The trouble with this site is charge. The face we want to cover is crowded with arginines, with a lysine among them, and between those positive groups sit small greasy patches built from phenylalanine, isoleucine and valine. A binder has to answer the charge without burying its own charged groups unpaired, and it still has to fill the patches. The target is the protein component of ribonuclease P, from Chloroflexota, a protein that assists the RNA enzyme that trims precursor tRNAs. Nobody has measured any of the binding described here: structures and outcomes alike are computed.

The target chain reads: MLRPRANAAPRAASDQLEKLARKEDFERVRREGARWRGKYCVLNAARAPAQADEPHGLQTRVGYITTRAIGSAVKRNRARRLLQEAMRHLSDSIAPGWDIVLIAQPSIIAESARMQQVQDDLLWLLNKAHLIRTAPIAK

The binder is a 72-residue minibinder made of three helices, and it starts as: DPNDEFEAEARELLEEFLIARKNYVSVKRDGKASEEEFEEAKIYLDASMKFLYDIFNIPYKESDFERLLAAL

The predicted pose of the binder on its target:
Amino acid sequence: MLRPRANAAPRAASDQLEKLARKEDFERVRREGARWRGKYCVLNAARAPAQADEPHGLQTRVGYITTRAIGSAVKRNRARRLLQEAMRHLSDSIAPGWDIVLIAQPSIIAESARMQQVQDDLLWLLNKAHLIRTAPIAK
Amino acid sequence: DPNDEFEAEARELLEEFLIARKNYVSVKRDGKASEEEFEEAKIYLDASMKFLYDIFNIPYKESDFERLLAAL
């Protein structure tokens, strides 16, 4: 039987990203967010809202949008998976406390983008949006 | 050149708005679209409209989006 143990060191950044799913949160990113356009996606981002009863701190949340300009449902699902996997690979680098919406562009499928190309585009976008975590430096 | 950069950004935002609007209409007319796809289409359209207003420094009100949806 597995024992859930609070004294085990938590896994670092692999659990940092949560799903942004609520309509109100997407609307708030619209109201407060900035926009950056990359080769394979558009990134919208705003600070996550402060919550009076948020006991686990503010984790960065990510929502994904695809449009029919990409193509069929199969192609849209593939585009979404590419973005999700690229963000998972980058999760250690992403600053906490943000709400991010990624909108897949048709080029991600039309140009047969590979995972590394998608990761590079997202990293560039995250840097431009100032969403890359600063490495902690001891005094 | 700041004027050239403004015009390029405005053109990109307009293009994105037109894509979002066409997508919303397509999803709305699709009897098989999920509620999630419908909500995503609305959110994207709303966001694209706001960014277009922002670049022209025009306040974006909830009634502006409601009026757009009623026309579509």

That starting design is our first reference. Each round tries a change on the current reference, and a change is carried forward only if the prediction favors it.

Round one is E15W+S26D+E39P. In the reference, E15 on helix 1 only grazes the target's R37, S26 on the same helix hydrogen-bonds to the target's R68, and E39 on helix 2 sits at the edge of the target's K23. If E15W+S26D+E39P were made, predicted binding to the target would probably be badly compromised. The model offers no pose reliable enough to read contacts from. Proline tends to disrupt helices, so E39P may contribute, but the three changes can't be separated. The reference stays.

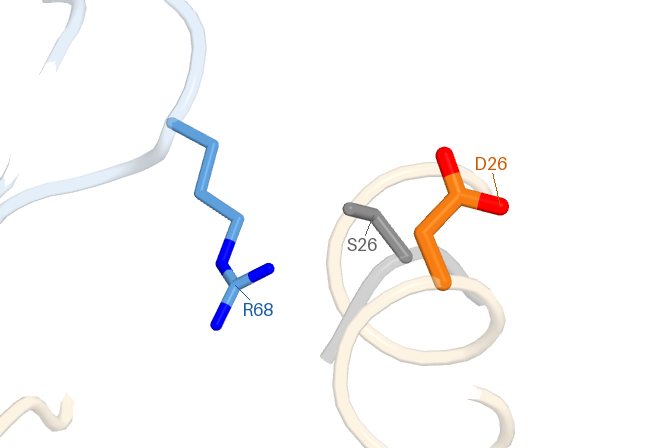
The S26D variant laid onto the earlier design's pose, with the old side chain in gray, the new one in orange and the target's R68 in blue. Each close-up shows one of several predicted models, with close polar atoms joined by dashes; the text goes by what most predictions agree on, which may be fewer bonds.

Next comes a single substitution, I43L. I43 lies on helix 2, against the target's K23 and F26. The I43L variant is predicted to be a far stronger binder than the reference, and it becomes the new one. L43 now rests on the target's F26, R30 and I65. The whole pose shifts too: the binder's E12 and E16 both pair with the target's R37, while E16 gives up R35. Perhaps leucine's shape suits the greasy patch better here, though the shift makes it hard to credit that contact alone.

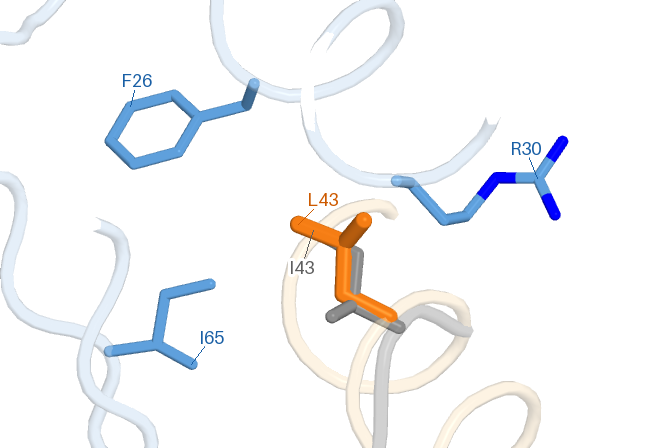
I43L, with the old binder laid onto the new pose, beside the target's F26, R30 and I65.

Now L43I+Y44L+F65L. L43 has the contacts we just saw. Y44, also on helix 2, lies against the target's T67 and I103, and F65 on helix 3 covers the target's R30. Think of this trio as a predicted downgrade to binding, of plain size. I43 goes back to K23 and F26, L44 keeps only I103, and L65 has no lasting contact. Two aromatic rings are gone, and that lost surface may be the cost, but the trio doesn't say which loss matters most. The reference keeps L43, Y44 and F65.

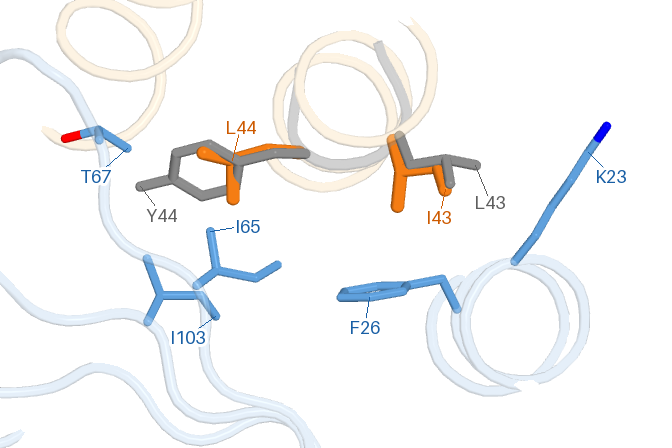
L43I and Y44L, with the old binder laid onto the new pose, near the target's K23, F26, I65, T67 and I103.

The next round stays on helix 2 with E40K+D46Q+A47Y. E40 lies against the target's I65. D46 forms salt bridges with the target's R30 and R35. A47 makes only light contact with the target's R35, V42 and I103. By the prediction, the combination probably impairs binding severely, and no trustworthy pose comes back. Two acids disappear from a positively charged site, and one becomes a lysine, so charge is a reasonable suspect. The bulky tyrosine could matter as well. Nothing is carried forward.

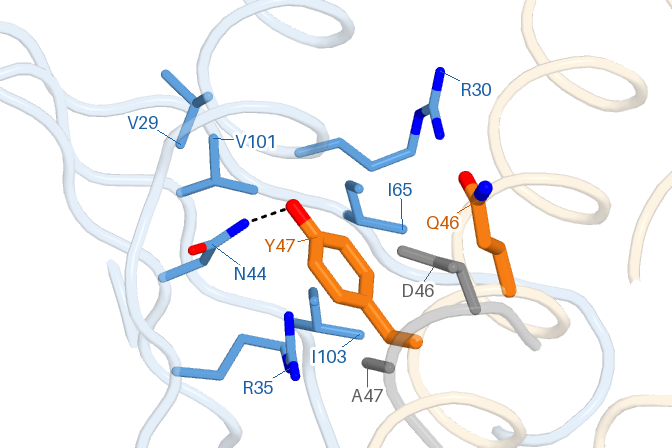
A47Y and D46Q among the target's V29, R30, R35, N44, I65, V101 and I103.

Then Y44L+D46L+F51Y. Y44 and D46 hold the contacts already described, and F51, further along helix 2, reaches the target's R35, W36, R37 and V42. If these three were made, predicted binding would probably be heavily compromised. Again there is no dependable pose. D46L swaps a charge that pairs with arginines for a greasy side chain, which may hurt, but the other two changes are tangled up with it. The reference holds.

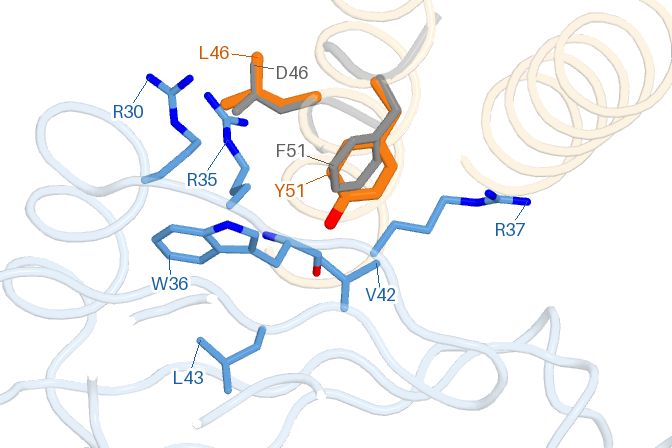
F51Y and D46L, with the variant laid onto the earlier design's pose, near the target's R30, R35, W36, R37, V42 and L43.

E12V+N23P+K50D moves across two helices. On helix 1, E12 has its salt bridge with the target's R37, and N23's side chain hydrogen-bonds to the backbone of the target's R68 and A69. On helix 2, K50 lies along the target's R35. The E12V+N23P+K50D variant is predicted to be a much weaker binder than the reference, once more without a usable pose. E12V removes a charge partner for R37, and N23P puts a proline into a helix. Either could be enough, and the round can't tell us which. All three are dropped.

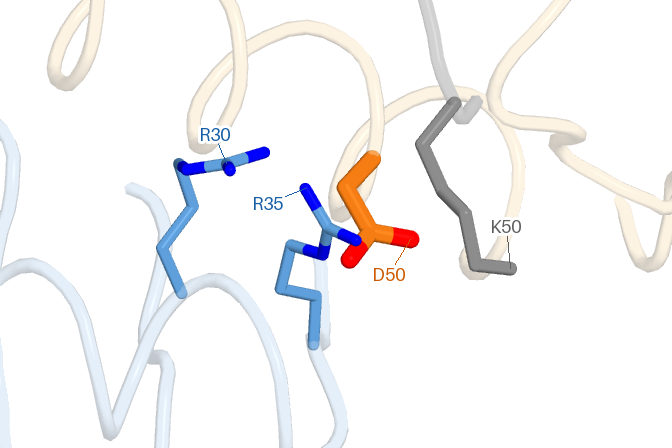
K50D, with the variant laid onto the earlier design's pose, beside the target's R30 and R35.

Here is a cleaner question: E16K, alone. E16 on helix 1 forms a salt bridge with the target's R37. Think of E16K as a large predicted downgrade to binding. K16 does find a hydrogen bond to the target's Q105, but it also sits close to R37, positive beside positive. With nothing else changed, the likely reason is that reversal of charge. E16 stays.

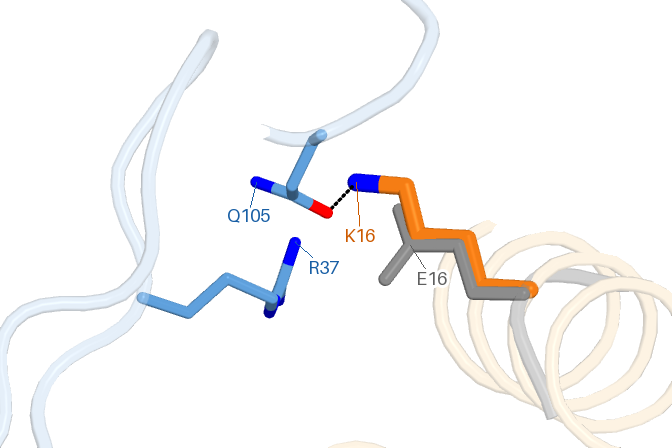
E16K beside the target's R37 and Q105.

S26E+A33S+D46S follows. In the current pose S26 has no lasting contact, A33 in the loop after helix 1 just meets the target's R68, and D46 still pairs with the target's R30 and R35. This set is predicted to improve binding, by a plain margin, and all three are carried forward. S33 hydrogen-bonds to R68, and E26 comes to the edge of the same arginine. S46 loses the salt bridges but keeps touching R30 and hydrogen-bonds to it, while the binder's D54 picks up a salt bridge with R35. The new polar contacts at R68 may help, but no single change can claim the gain.

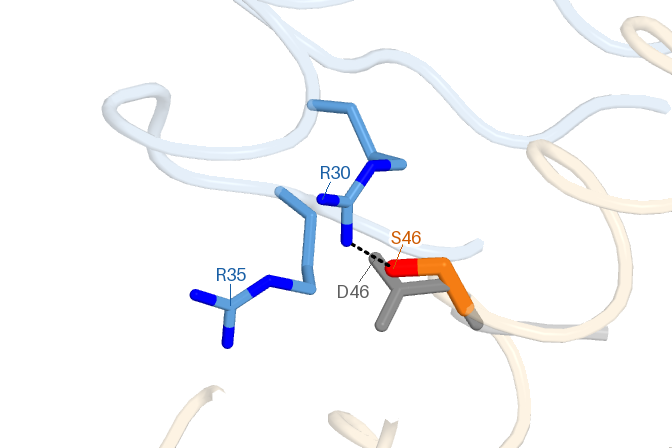
D46S near the target's R30 and R35.

On that new reference, try L18K+L43I+K50H. L18 on helix 1 touches nothing on the target. L43 covers F26, R30 and I65. K50 lies on the target's R35, with its positive charge close to both R30 and R35. If L18K+L43I+K50H were made, predicted binding would probably be better, again by a plain margin, so all three go forward. K18 still touches nothing, and I43 now holds the same three residues that leucine did. H50 hydrogen-bonds to R35 and stays against it. Histidine is often uncharged, so it may sit more easily among arginines than lysine does, though that remains a guess within a group of three.

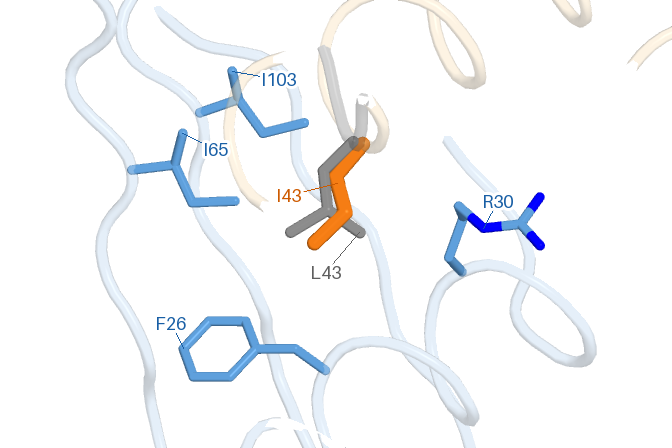
L43I near the target's F26, R30, I65 and I103.

Next, L13D+E37S+E62Q. L13 on helix 1 rests on the target's R37, E37 on helix 2 pairs with the target's R68, and E62 on helix 3 pairs with the target's R30. The L13D+E37S+E62Q variant is predicted to be a far weaker binder than the reference. D13 does gain a salt bridge with R37. S37, however, has no lasting contact, and Q62 only skims R30 and R31. Losing two charge partners for arginines may outweigh the one gained. The reference is unchanged.

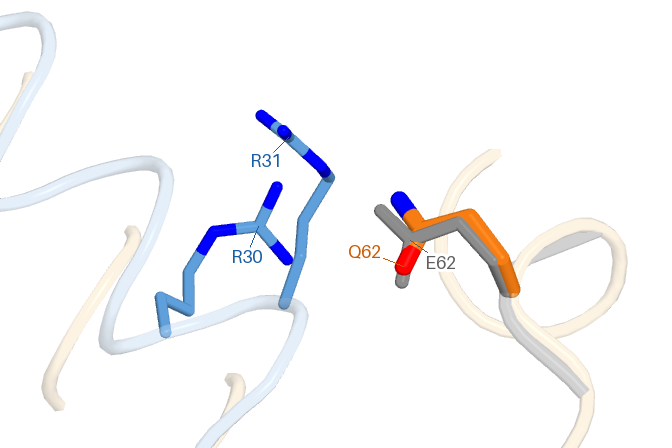
E62Q near the target's R30 and R31.

V27I is another single change. V27 on helix 1 lies against the target's R68. Think of V27I as a neutral edit for binding, as far as the prediction can tell. I27 covers R68 just as valine did, although the neighboring D30 loses some of its contact there. The two side chains are similar in character, which probably explains the tie. V27 stays.

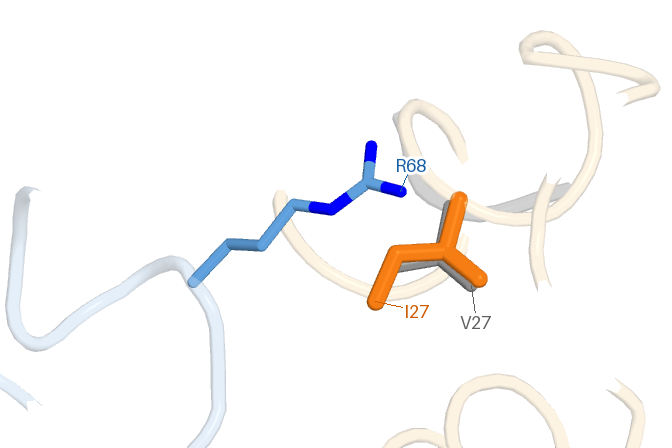
V27I against the target's R68.

E9I+L13W+N23Q returns to helix 1. E9 brushes the target's R37, L13 rests on that same arginine, and N23 bonds to the backbone at R68 and A69. The group is predicted to impair binding, and by a large amount. Yet W13 still covers R37, and Q23 keeps its backbone hydrogen bonds and adds contact with T67. I9 loses its light touch. The contacts listed don't explain a drop of this size, so we leave it unexplained and keep the reference.

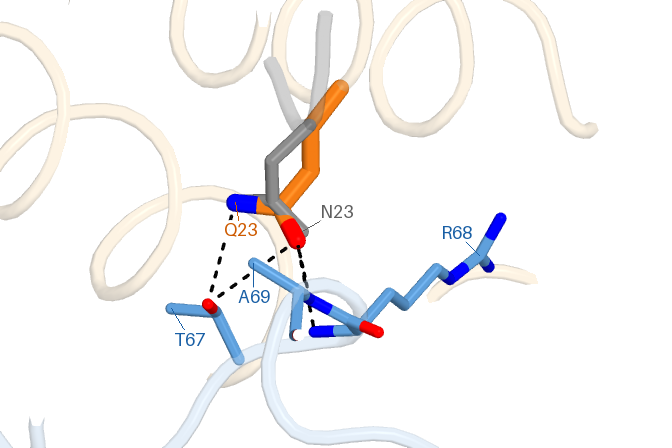
N23Q beside the target's T67, R68 and A69.

Now E16S+Y44L+E62D. E16 pairs with the target's R37, Y44 now reaches T67, A69 and I103, and E62 pairs with R30. If these were made, predicted binding would probably be compromised, to a plain degree. S16 hardly meets R37, L44 keeps only T67, and D62 holds its salt bridge with R30. The missing charge at 16 and the missing ring at 44 are both plausible causes. None of the three is kept.

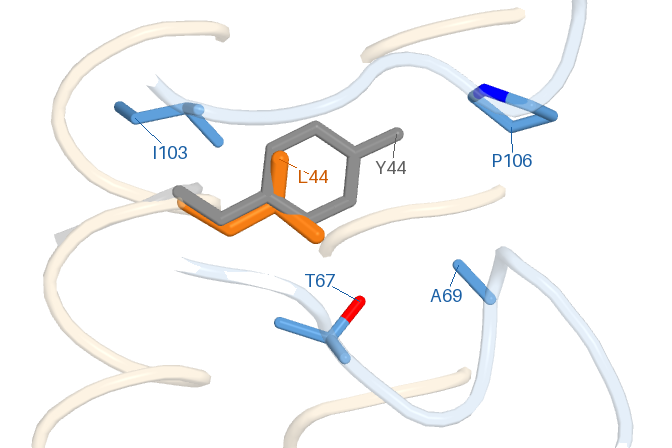
Y44L near the target's T67, A69, I103 and P106.

E16W+Y44H+F65Y tests the same region with different side chains. E16 and Y44 have the contacts just given, and F65 on helix 3 covers the target's R30. The E16W+Y44H+F65Y variant is predicted to be a far weaker binder than the reference. W16 spreads over R37, V42 and Q105, H44 keeps only T67, and Y65 still covers R30. W16 gains surface but gives up the charge that answered R37, which may be part of the cost. The reference stands.

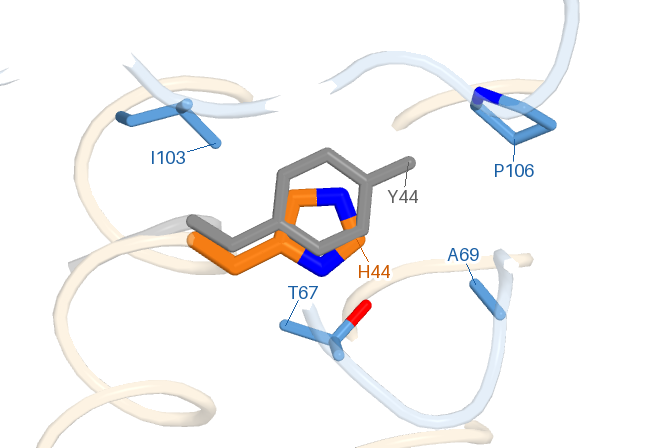
Y44H near the target's T67, A69, I103 and P106.

Then E40P+E62Q+F65D. E40 lies on the target's I65, E62 pairs with R30, and F65 covers R30. Think of this group as a large predicted downgrade to binding. P40 still meets I65, Q62 shifts to R31, and D65 forms a salt bridge with R30. So an acid at 65 finds its partner and the group still fares badly. A proline in helix 2 is one possible culprit, but it isn't isolated. No change is kept.

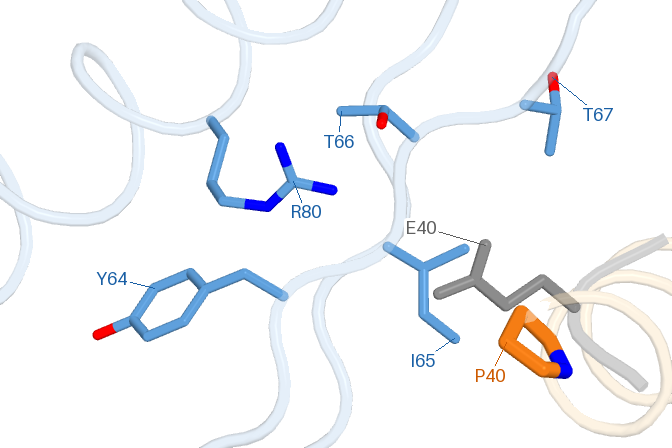
E40P near the target's Y64, I65, T66, T67 and R80.

And E9A, alone. E9 makes only light contact with the target's R37. E9A is predicted to make no real difference to binding. A9 touches nothing, while the binder's E62 picks up a salt bridge with R31. E9 was contributing little, so there was probably little to lose. The reference keeps E9.

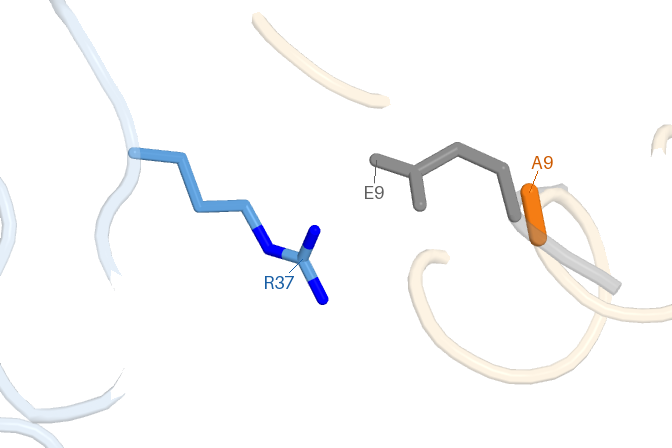
E9A near the target's R37.

That leaves the design from the L18K+L43I+K50H round as the best overall, predicted to bind far more strongly than the start. It differs from the start at five positions, as L18K, S26E, A33S, D46S and K50H, because position 43 has gone from isoleucine to leucine and back.

The final binder reads: DPNDEFEAEARELLEEFKIARKNYVEVKRDGKSSEEEFEEAKIYLSASMHFLYDIFNIPYKESDFERLLAAL

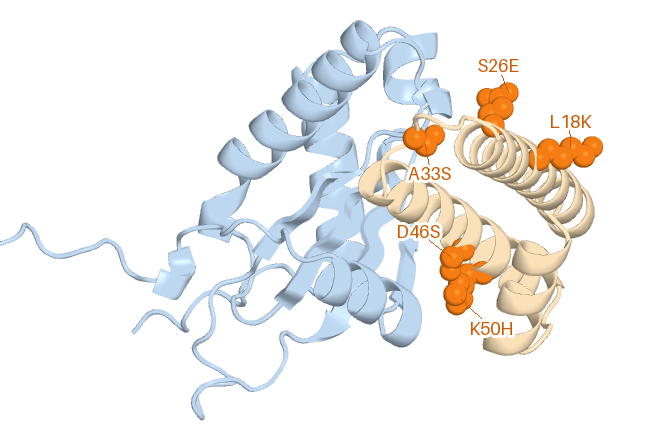
The whole final complex, with the target in pale blue, the binder in pale orange and the side chains that differ from the start as orange spheres.

So what does this target want from a binder? The predictions favor acids where the arginines are within reach. On the binder, E12 and E16 answer the target's R37, E37 answers R68, and E62 answers R30. Position 16 has the clearest evidence, since lysine there is predicted to fail on its own; serine and tryptophan also lose, though in company. But an acid isn't needed everywhere: at 46, serine sits in a favored group that gave up two salt bridges.

Between the charges, the predictions favor greasy and aromatic side chains. Position 43 wants an aliphatic one, and both leucine and isoleucine appear in designs predicted to be strong, so the better choice seems to depend on the surroundings. Keep tyrosine at 44: leucine and histidine there appear only in losing groups. Phenylalanine at 51 and 65 and leucine at 13 look worth keeping on similar, equally entangled evidence. Position 27 takes valine or isoleucine, and position 9 hardly matters when alanine replaces the glutamate.

Small polar groups may help around the edges, such as S33 at the target's R68 and H50 at R35, though each arrived with partners. What to avoid is a lysine facing R37, and, more tentatively, proline within the helices, which turns up only in groups that lose. And a new contact is no guarantee: D13, W16 and D65 all found arginines to touch, and the designs carrying them were still predicted to bind worse.